Nanobody mutations against a MerR family transcriptional regulator

The target is a MerR family transcriptional regulator from Halalkalibacterium halodurans.

Target sequence: MKINDVSQKTGLPISTLRFYERKNLIPDTLLTRDVNNYRIYNEKVVDYLEDVKTLLSIGFTLNDLSTLNSQERTLTYEEKMKFVENKLKEIEHKRKKLEKSKKILSEILGGKAHFKTKC

Starting nanobody, numbered sequentially along the chain: QVQLQESGGGLVQAGGSLRLSCAASGGTSSLNGMGWFRQAPGKEREFVAASNYVFGSTYYADSVRGRFTISRDNAKNTVYLEMNSLKPEDTAVYYCAAFKGGSFFPVAQEVYNFWGQGTQVTVSS

All structures and binding outcomes here are predicted by computation, and none is measured.

1. G101M adds a long side chain to the binder's CDR3, where Gly101 only grazes target Asp51. In this variant, the predicted interaction with the target is essentially preserved. The methionine lies against target Asp47, Glu50 and Asp51, but this acidic surface probably offers little reward for a nonpolar group. The starting nanobody remains the working design.

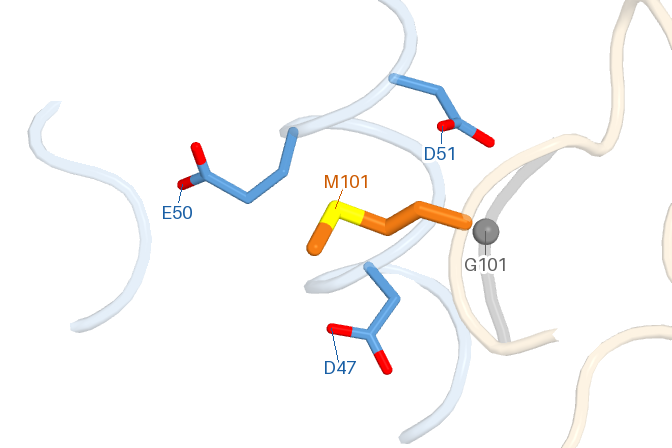
G101M beside target Asp47, Glu50 and Asp51, with the old side chain gray, the new one orange and target residues blue, as in all close-ups. Only one of the repeated predictions is pictured each time, with dashes for its possible hydrogen bonds; the text follows the consensus of the predictions, so the two can differ.

2. V54R, K100R and F104M come together. In CDR2, binder Val54 contacts target Pro27, Leu30 and Tyr48 and makes a backbone hydrogen bond to Thr29. In CDR3, Lys100 rests against target Asp47, and Phe104 sits among target Tyr48, Asp51, Val52, Leu55, Leu65 and Asn69. Should these mutations be made, recognition is expected to deteriorate. No reliable binding mode emerges, and they are dropped. A charge on a nonpolar patch or the loss of a well-enclosed ring could each be responsible.

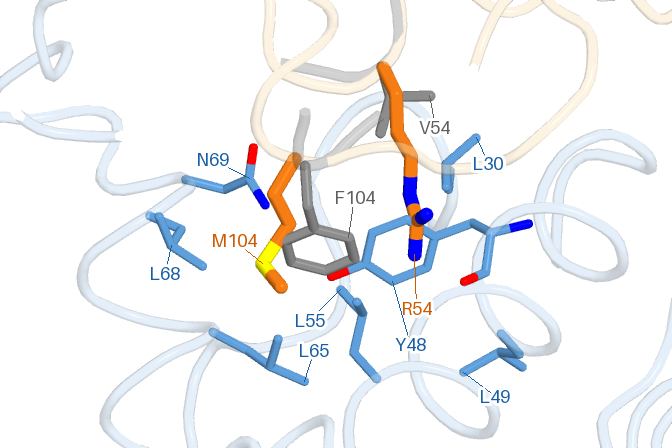
F104M and V54R, overlaid on the earlier pose, with target Leu30, Tyr48, Leu55 and Leu65.

3. F55L replaces a CDR2 ring that touches target Pro27, Tyr48 and Asn69. What it produces is tighter predicted binding. The leucine keeps Pro27 and Asn69 and gives up Tyr48. A smaller side chain may settle more easily here, though the contacts alone do not explain the gain. F55L enters the working design.

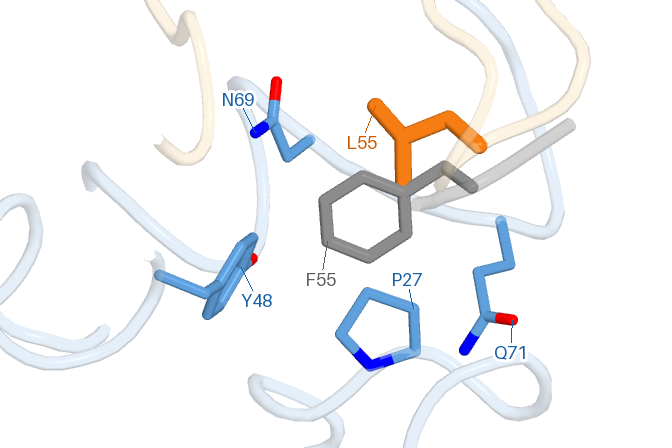
F55L with target Pro27, Tyr48, Asn69 and Gln71.

4. G102P, F104P and F105L alter CDR3. The backbone of binder Gly102 hydrogen bonds to target Asp51 and Asn69, Phe104 occupies its largely nonpolar pocket, and Phe105 meets target Leu55, Phe60, Leu68 and Val84. The combination seems to hurt predicted binding badly, leaving the complex uncertain, and is discarded. Proline restricts the backbone and cannot donate an amide hydrogen bond, while both rings are lost, so several causes are plausible.

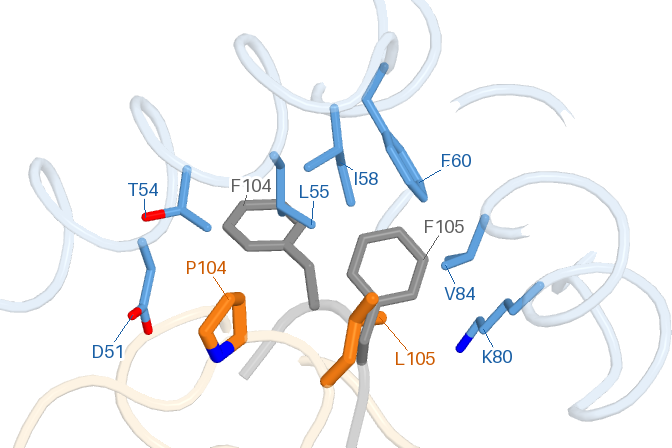
F104P and F105L with target Asp51, Leu55, Phe60, Lys80 and Val84.

5. F105G alone removes the binder ring lying against target Leu55, Phe60, Leu68 and Val84. The computed consequence for complex formation is a large loss. The nanobody has no dependable placement, probably because glycine leaves this hydrophobic surface uncovered and makes the loop more flexible. Phe105 stays.

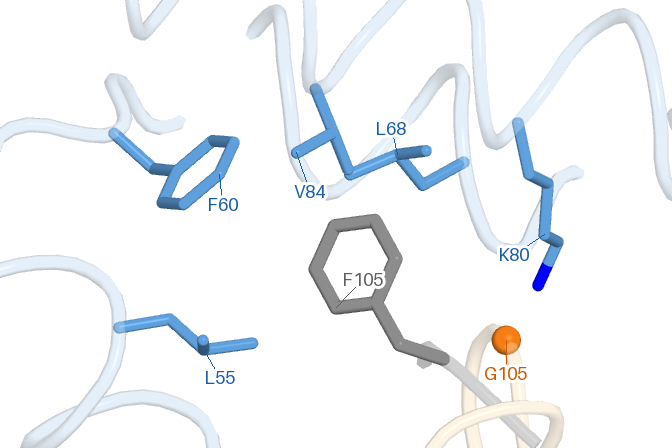
F105G, overlaid on the earlier pose, with target Leu55, Phe60, Leu68 and Val84.

6. G102R puts a long, positive side chain where the binder's backbone bonds to target Asp51 and Asn69. For this variant, modelled binding deteriorates sharply. No credible pose is found, despite the acidic target residues nearby. The close backbone approach, or a loop shape that favors glycine, probably matters more than complementary charge. Gly102 is retained.

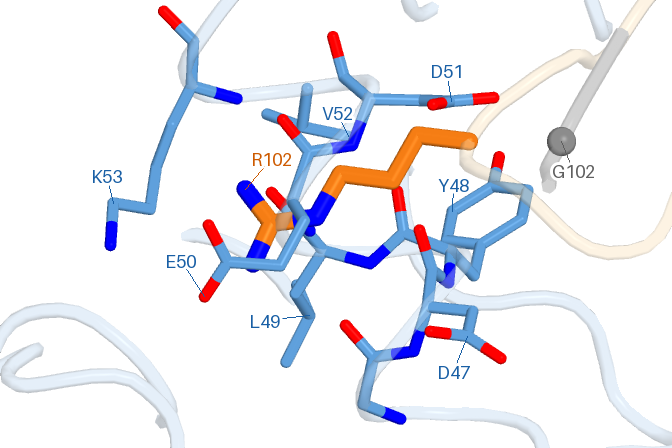
G102R, overlaid on the earlier pose, with target Asp47, Tyr48, Glu50 and Asp51.

7. S29D, V54L and G102F span all three binder loops. Ser29 in CDR1 brushes target Lys44, Val54 covers the patch around target Pro27 and Leu30, and Gly102 supplies its backbone hydrogen bonds. In this variant, the predicted interaction is greatly weakened. Its geometry is unresolved, and it is set aside. Replacing Gly102 is the likeliest cause, given the previous variant, but the other mutations cannot be judged separately.

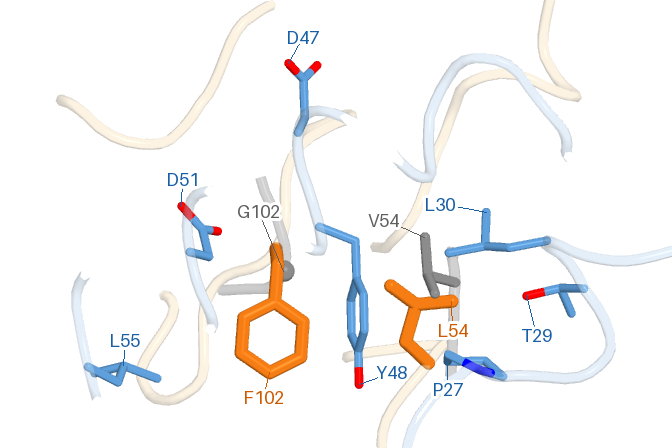
G102F and V54L with target Pro27, Leu30, Tyr48 and Asp51.

8. L55Y, G102N and F105W enlarge three binder residues: Leu55 beside target Pro27 and Asn69, Gly102 beside target Asp51, and Phe105 on the hydrophobic surface around target Phe60. Should they be made, recognition is predicted to deteriorate severely. No trustworthy complex results, and none is kept. Asparagine may disturb the loop and tryptophan may be too bulky, though neither is tested alone.

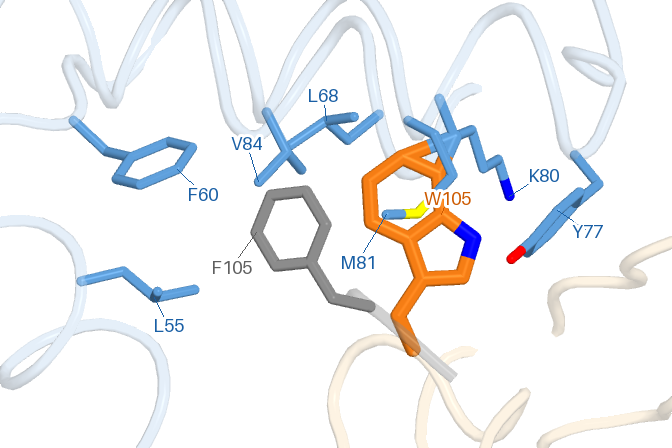
F105W with target Leu55, Phe60, Leu68, Met81 and Val84.

9. F104Y adds a hydroxyl to the binder ring enclosed by target Tyr48, Val52, Leu55, Leu65 and Asn69. What it produces is weaker predicted binding, and the pose becomes uncertain. A buried hydroxyl needs both room and a hydrogen-bond partner to repay the loss of water, and this pocket may not provide them. The working design keeps Phe104.

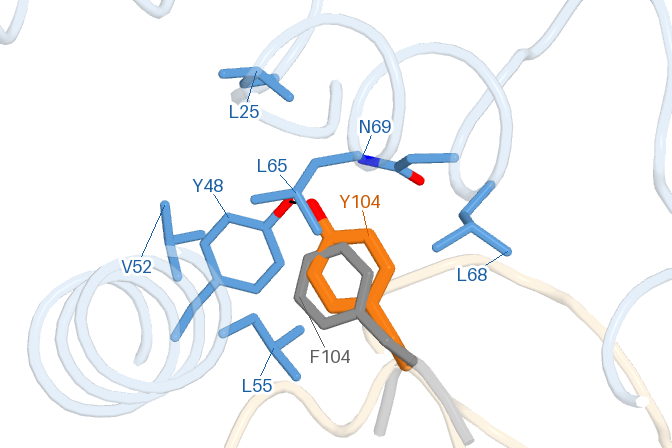
F104Y with target Tyr48, Val52, Leu55, Leu65 and Asn69.

10. L55Y, T58N and Y59E all fall in CDR2. Binder Leu55 contacts target Pro27 and Asn69, Thr58 skims target Thr74, and Tyr59 lies against target Thr74 and Lys80. The set seems about neutral for predicted binding. Tyr55 adds contacts with target Tyr48, Ser70 and Gln71 and hydrogen bonds to Tyr48. Asn58 remains peripheral, while Glu59 loses Thr74 but forms a salt bridge with Lys80. These new polar bonds may only repay the cost of shedding water, or gains and losses may cancel. The working design is unchanged.

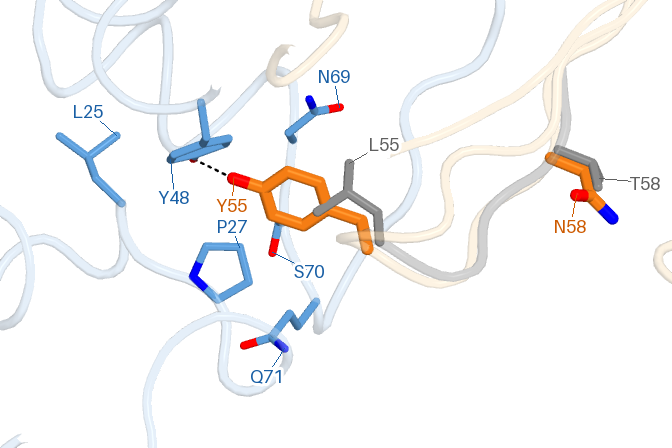
L55Y and T58N with target Pro27, Tyr48, Asn69, Ser70 and Gln71.

11. L55F, K100N and G102Q restore the original CDR2 ring near target Pro27, remove a lysine lightly touching target Asp47, and replace the glycine bonded to target Asp51 and Asn69. The modelled consequence for complex formation is a large loss, with no settled binding mode. The variant undoes a favorable mutation and again disturbs Gly102, either of which could contribute. It is not carried forward.

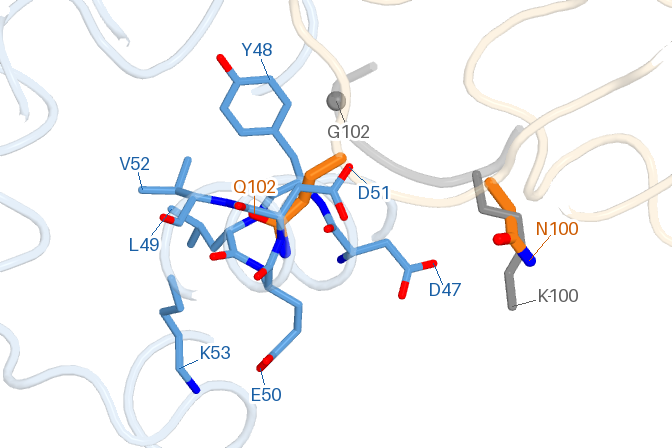
G102Q and K100N, overlaid on the earlier pose, with target Asp47, Tyr48, Glu50 and Asp51.

12. N32Y, L55D and S103L are combined. Binder Asn32 in CDR1 rests on target Lys44, Leu55 contacts target Pro27 and Asn69, and Ser103 in CDR3 lies at the fringe of target Asp51, Asn69 and Lys80. For this variant, predicted binding deteriorates greatly. No convincing arrangement is found, and it is dropped. Tyrosine may crowd Lys44, and aspartate is a poor partner for proline's nonpolar ring, but the effects cannot be separated.

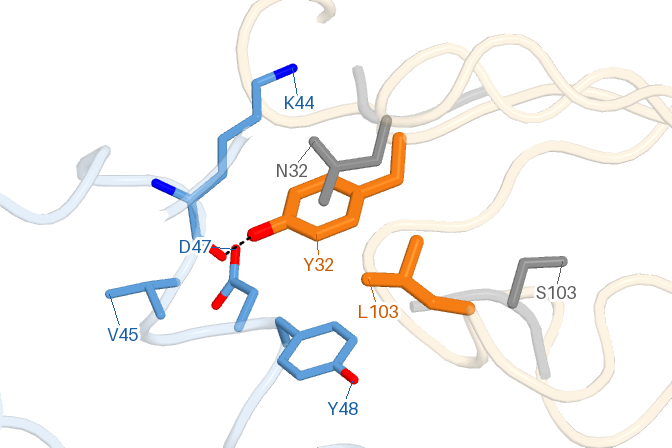
N32Y and S103L with target Lys44, Val45, Asp47 and Tyr48.

13. N32W, T58Q and S103Y enlarge the binder residue against target Lys44 and the marginal ones near target Thr74 and Asp51. In this variant, the computed interaction is much weakened. The pose is again unreliable, and the working design stands. This variant and the last share an aromatic residue at binder position 32, which suggests limited room there without proving it.

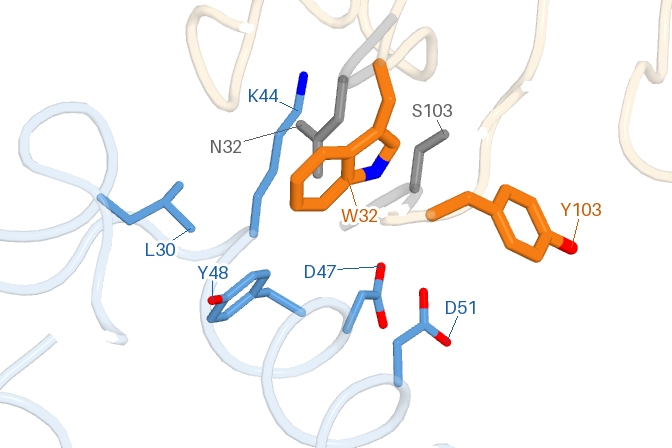
N32W and S103Y with target Leu30, Lys44, Asp47, Tyr48 and Asp51.

14. G56R and V107N change a CDR2 glycine with no stable target contact and a CDR3 valine lying against target Tyr77 and Met81. Should both be made, recognition is predicted to improve greatly. Arg56 forms a salt bridge with target Asp28, and Asn107 keeps the valine's partners. Elsewhere, binder Lys100 gains a salt bridge with target Asp47, Tyr59 shifts from target Thr74 to Tyr77, and Val54 loses target Tyr48. The new charge pairing is an appealing explanation, although neither mutation is isolated. Both join the working design.

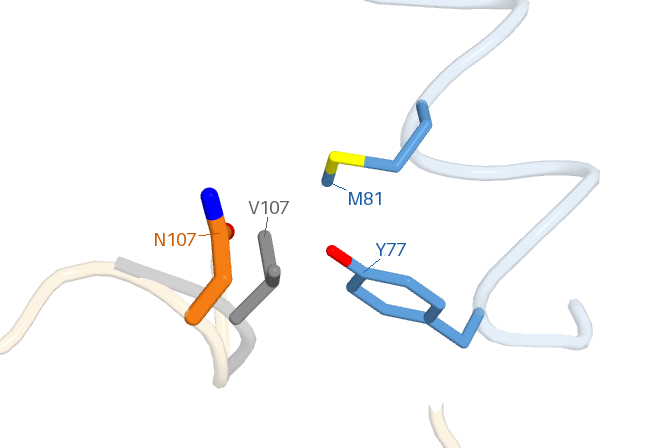
V107N with target Tyr77 and Met81.

15. S29E, L55Q and G102E make three binder positions more polar. Ser29 now has a backbone hydrogen bond to target Lys44, Leu55 contacts target Pro27 and Asn69, and Gly102 bonds to target Asp51. What they produce is weaker predicted binding. Glu29 barely reaches Lys44, while Gln55 keeps the leucine's partners. Glu102 retains the backbone bond, touches target Tyr48 and hydrogen bonds to Asn69, so a side chain can be accommodated here. Binder Phe105 gains target Met81, but the salt bridge from Lys100 to target Asp47 disappears. Extra negative charge near an acidic helix may be the cost, and the variant is rejected.

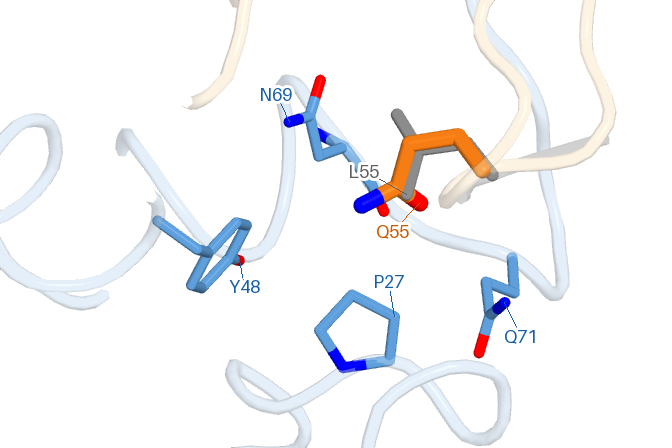
L55Q with target Pro27, Tyr48, Asn69 and Gln71.

16. Y53F and S103L each remove a binder hydroxyl. Tyr53 in CDR2 only grazes target Thr29, as Ser103 does target Asp51 and Lys80. The pair seems to hurt predicted binding severely. Phe53 has no lasting contact, while Leu103 presses against target Tyr48 and Asp51, with a backbone bond to the latter. Binder Asn32 trades packing on target Lys44 for hydrogen bonds to Lys44 and Asp47, Val54 moves from target Pro27 to Lys44, and Arg56 loses its salt bridge with target Asp28. This shift of CDR2 probably outweighs the new contacts. The pair is not adopted.

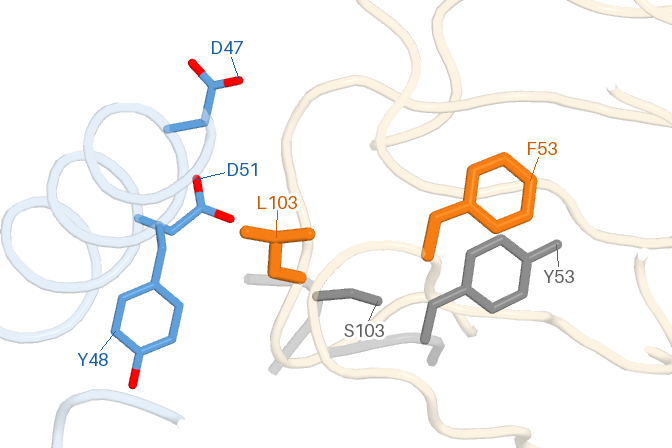
S103L and Y53F with target Asp47, Tyr48 and Asp51.

17. N32S, S103L and V111K change the binder asparagine against target Lys44, the serine near target Asp51 and Lys80, and a CDR3 valine just within reach of Asp51. The predicted consequence for complex formation is a gain. Lys111 forms a salt bridge with Asp51, Ser32 touches Lys44 only lightly, Leu103 stays marginal, and binder Val54 regains target Tyr48. The salt bridge is a plausible cause, though the credit is shared. Leu103 is evidently tolerated in this setting, so the earlier losses involving it probably depended on the accompanying mutations. All three are kept.

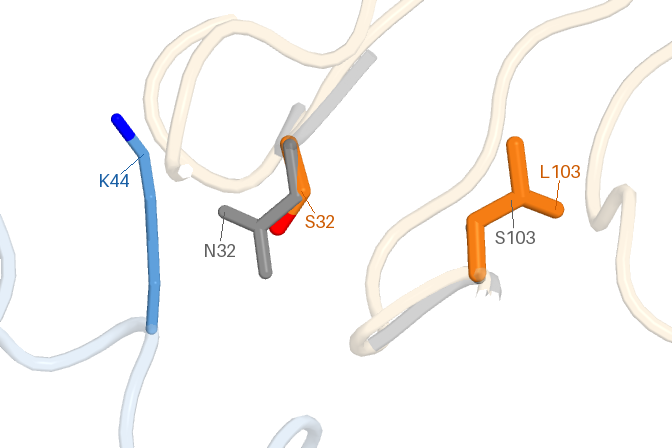
S103L and N32S with target Lys44.

This last variant is the best design overall. It carries N32S, F55L, G56R, S103L, V107N and V111K, has a confidently modelled interface, and is predicted to bind far better than the starting nanobody.

Final sequence: QVQLQESGGGLVQAGGSLRLSCAASGGTSSLSGMGWFRQAPGKEREFVAASNYVLRSTYYADSVRGRFTISRDNAKNTVYLEMNSLKPEDTAVYYCAAFKGGLFFPNAQEKYNFWGQGTQVTVSS

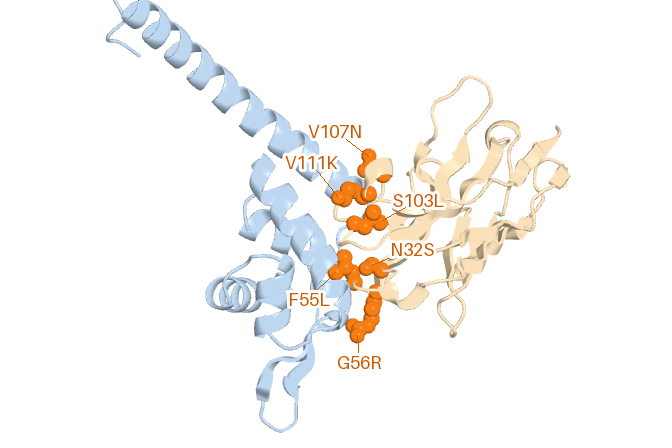
The final complex, with the target pale blue, the binder pale orange and the side chains that differ from the start as orange spheres.

The predictions favor a hydrophobic core built on CDR3. Binder Phe104 fills the pocket lined by target Tyr48, Val52, Leu55 and Leu65, and Phe105 covers target Leu55, Phe60, Leu68, Met81 and Val84. Glycine is preferred at binder position 102, where the backbone bonds to target Asp51 and Asn69. In CDR2, compact nonpolar Val54 and Leu55 suit the surface around target Pro27, although tyrosine at position 55 is tolerated in one combination. Binder Phe47, Tyr59, Pro106 and Asn107 extend the interface over target Tyr77.

Around this core, the predictions favor positive side chains that reach the target's acids: binder Arg56 to Asp28, Lys111 to Asp51, and Lys100 beside Asp47. They argue against replacing Gly102, adding a hydroxyl to Phe104 or stripping the ring from Phe105. With less certainty, because these mutations come only in combinations, they also disfavor aromatic bulk at binder position 32, added negative charge near target Asp47 and Asp51, and changes that pull CDR2 away from target Pro27 and Asp28.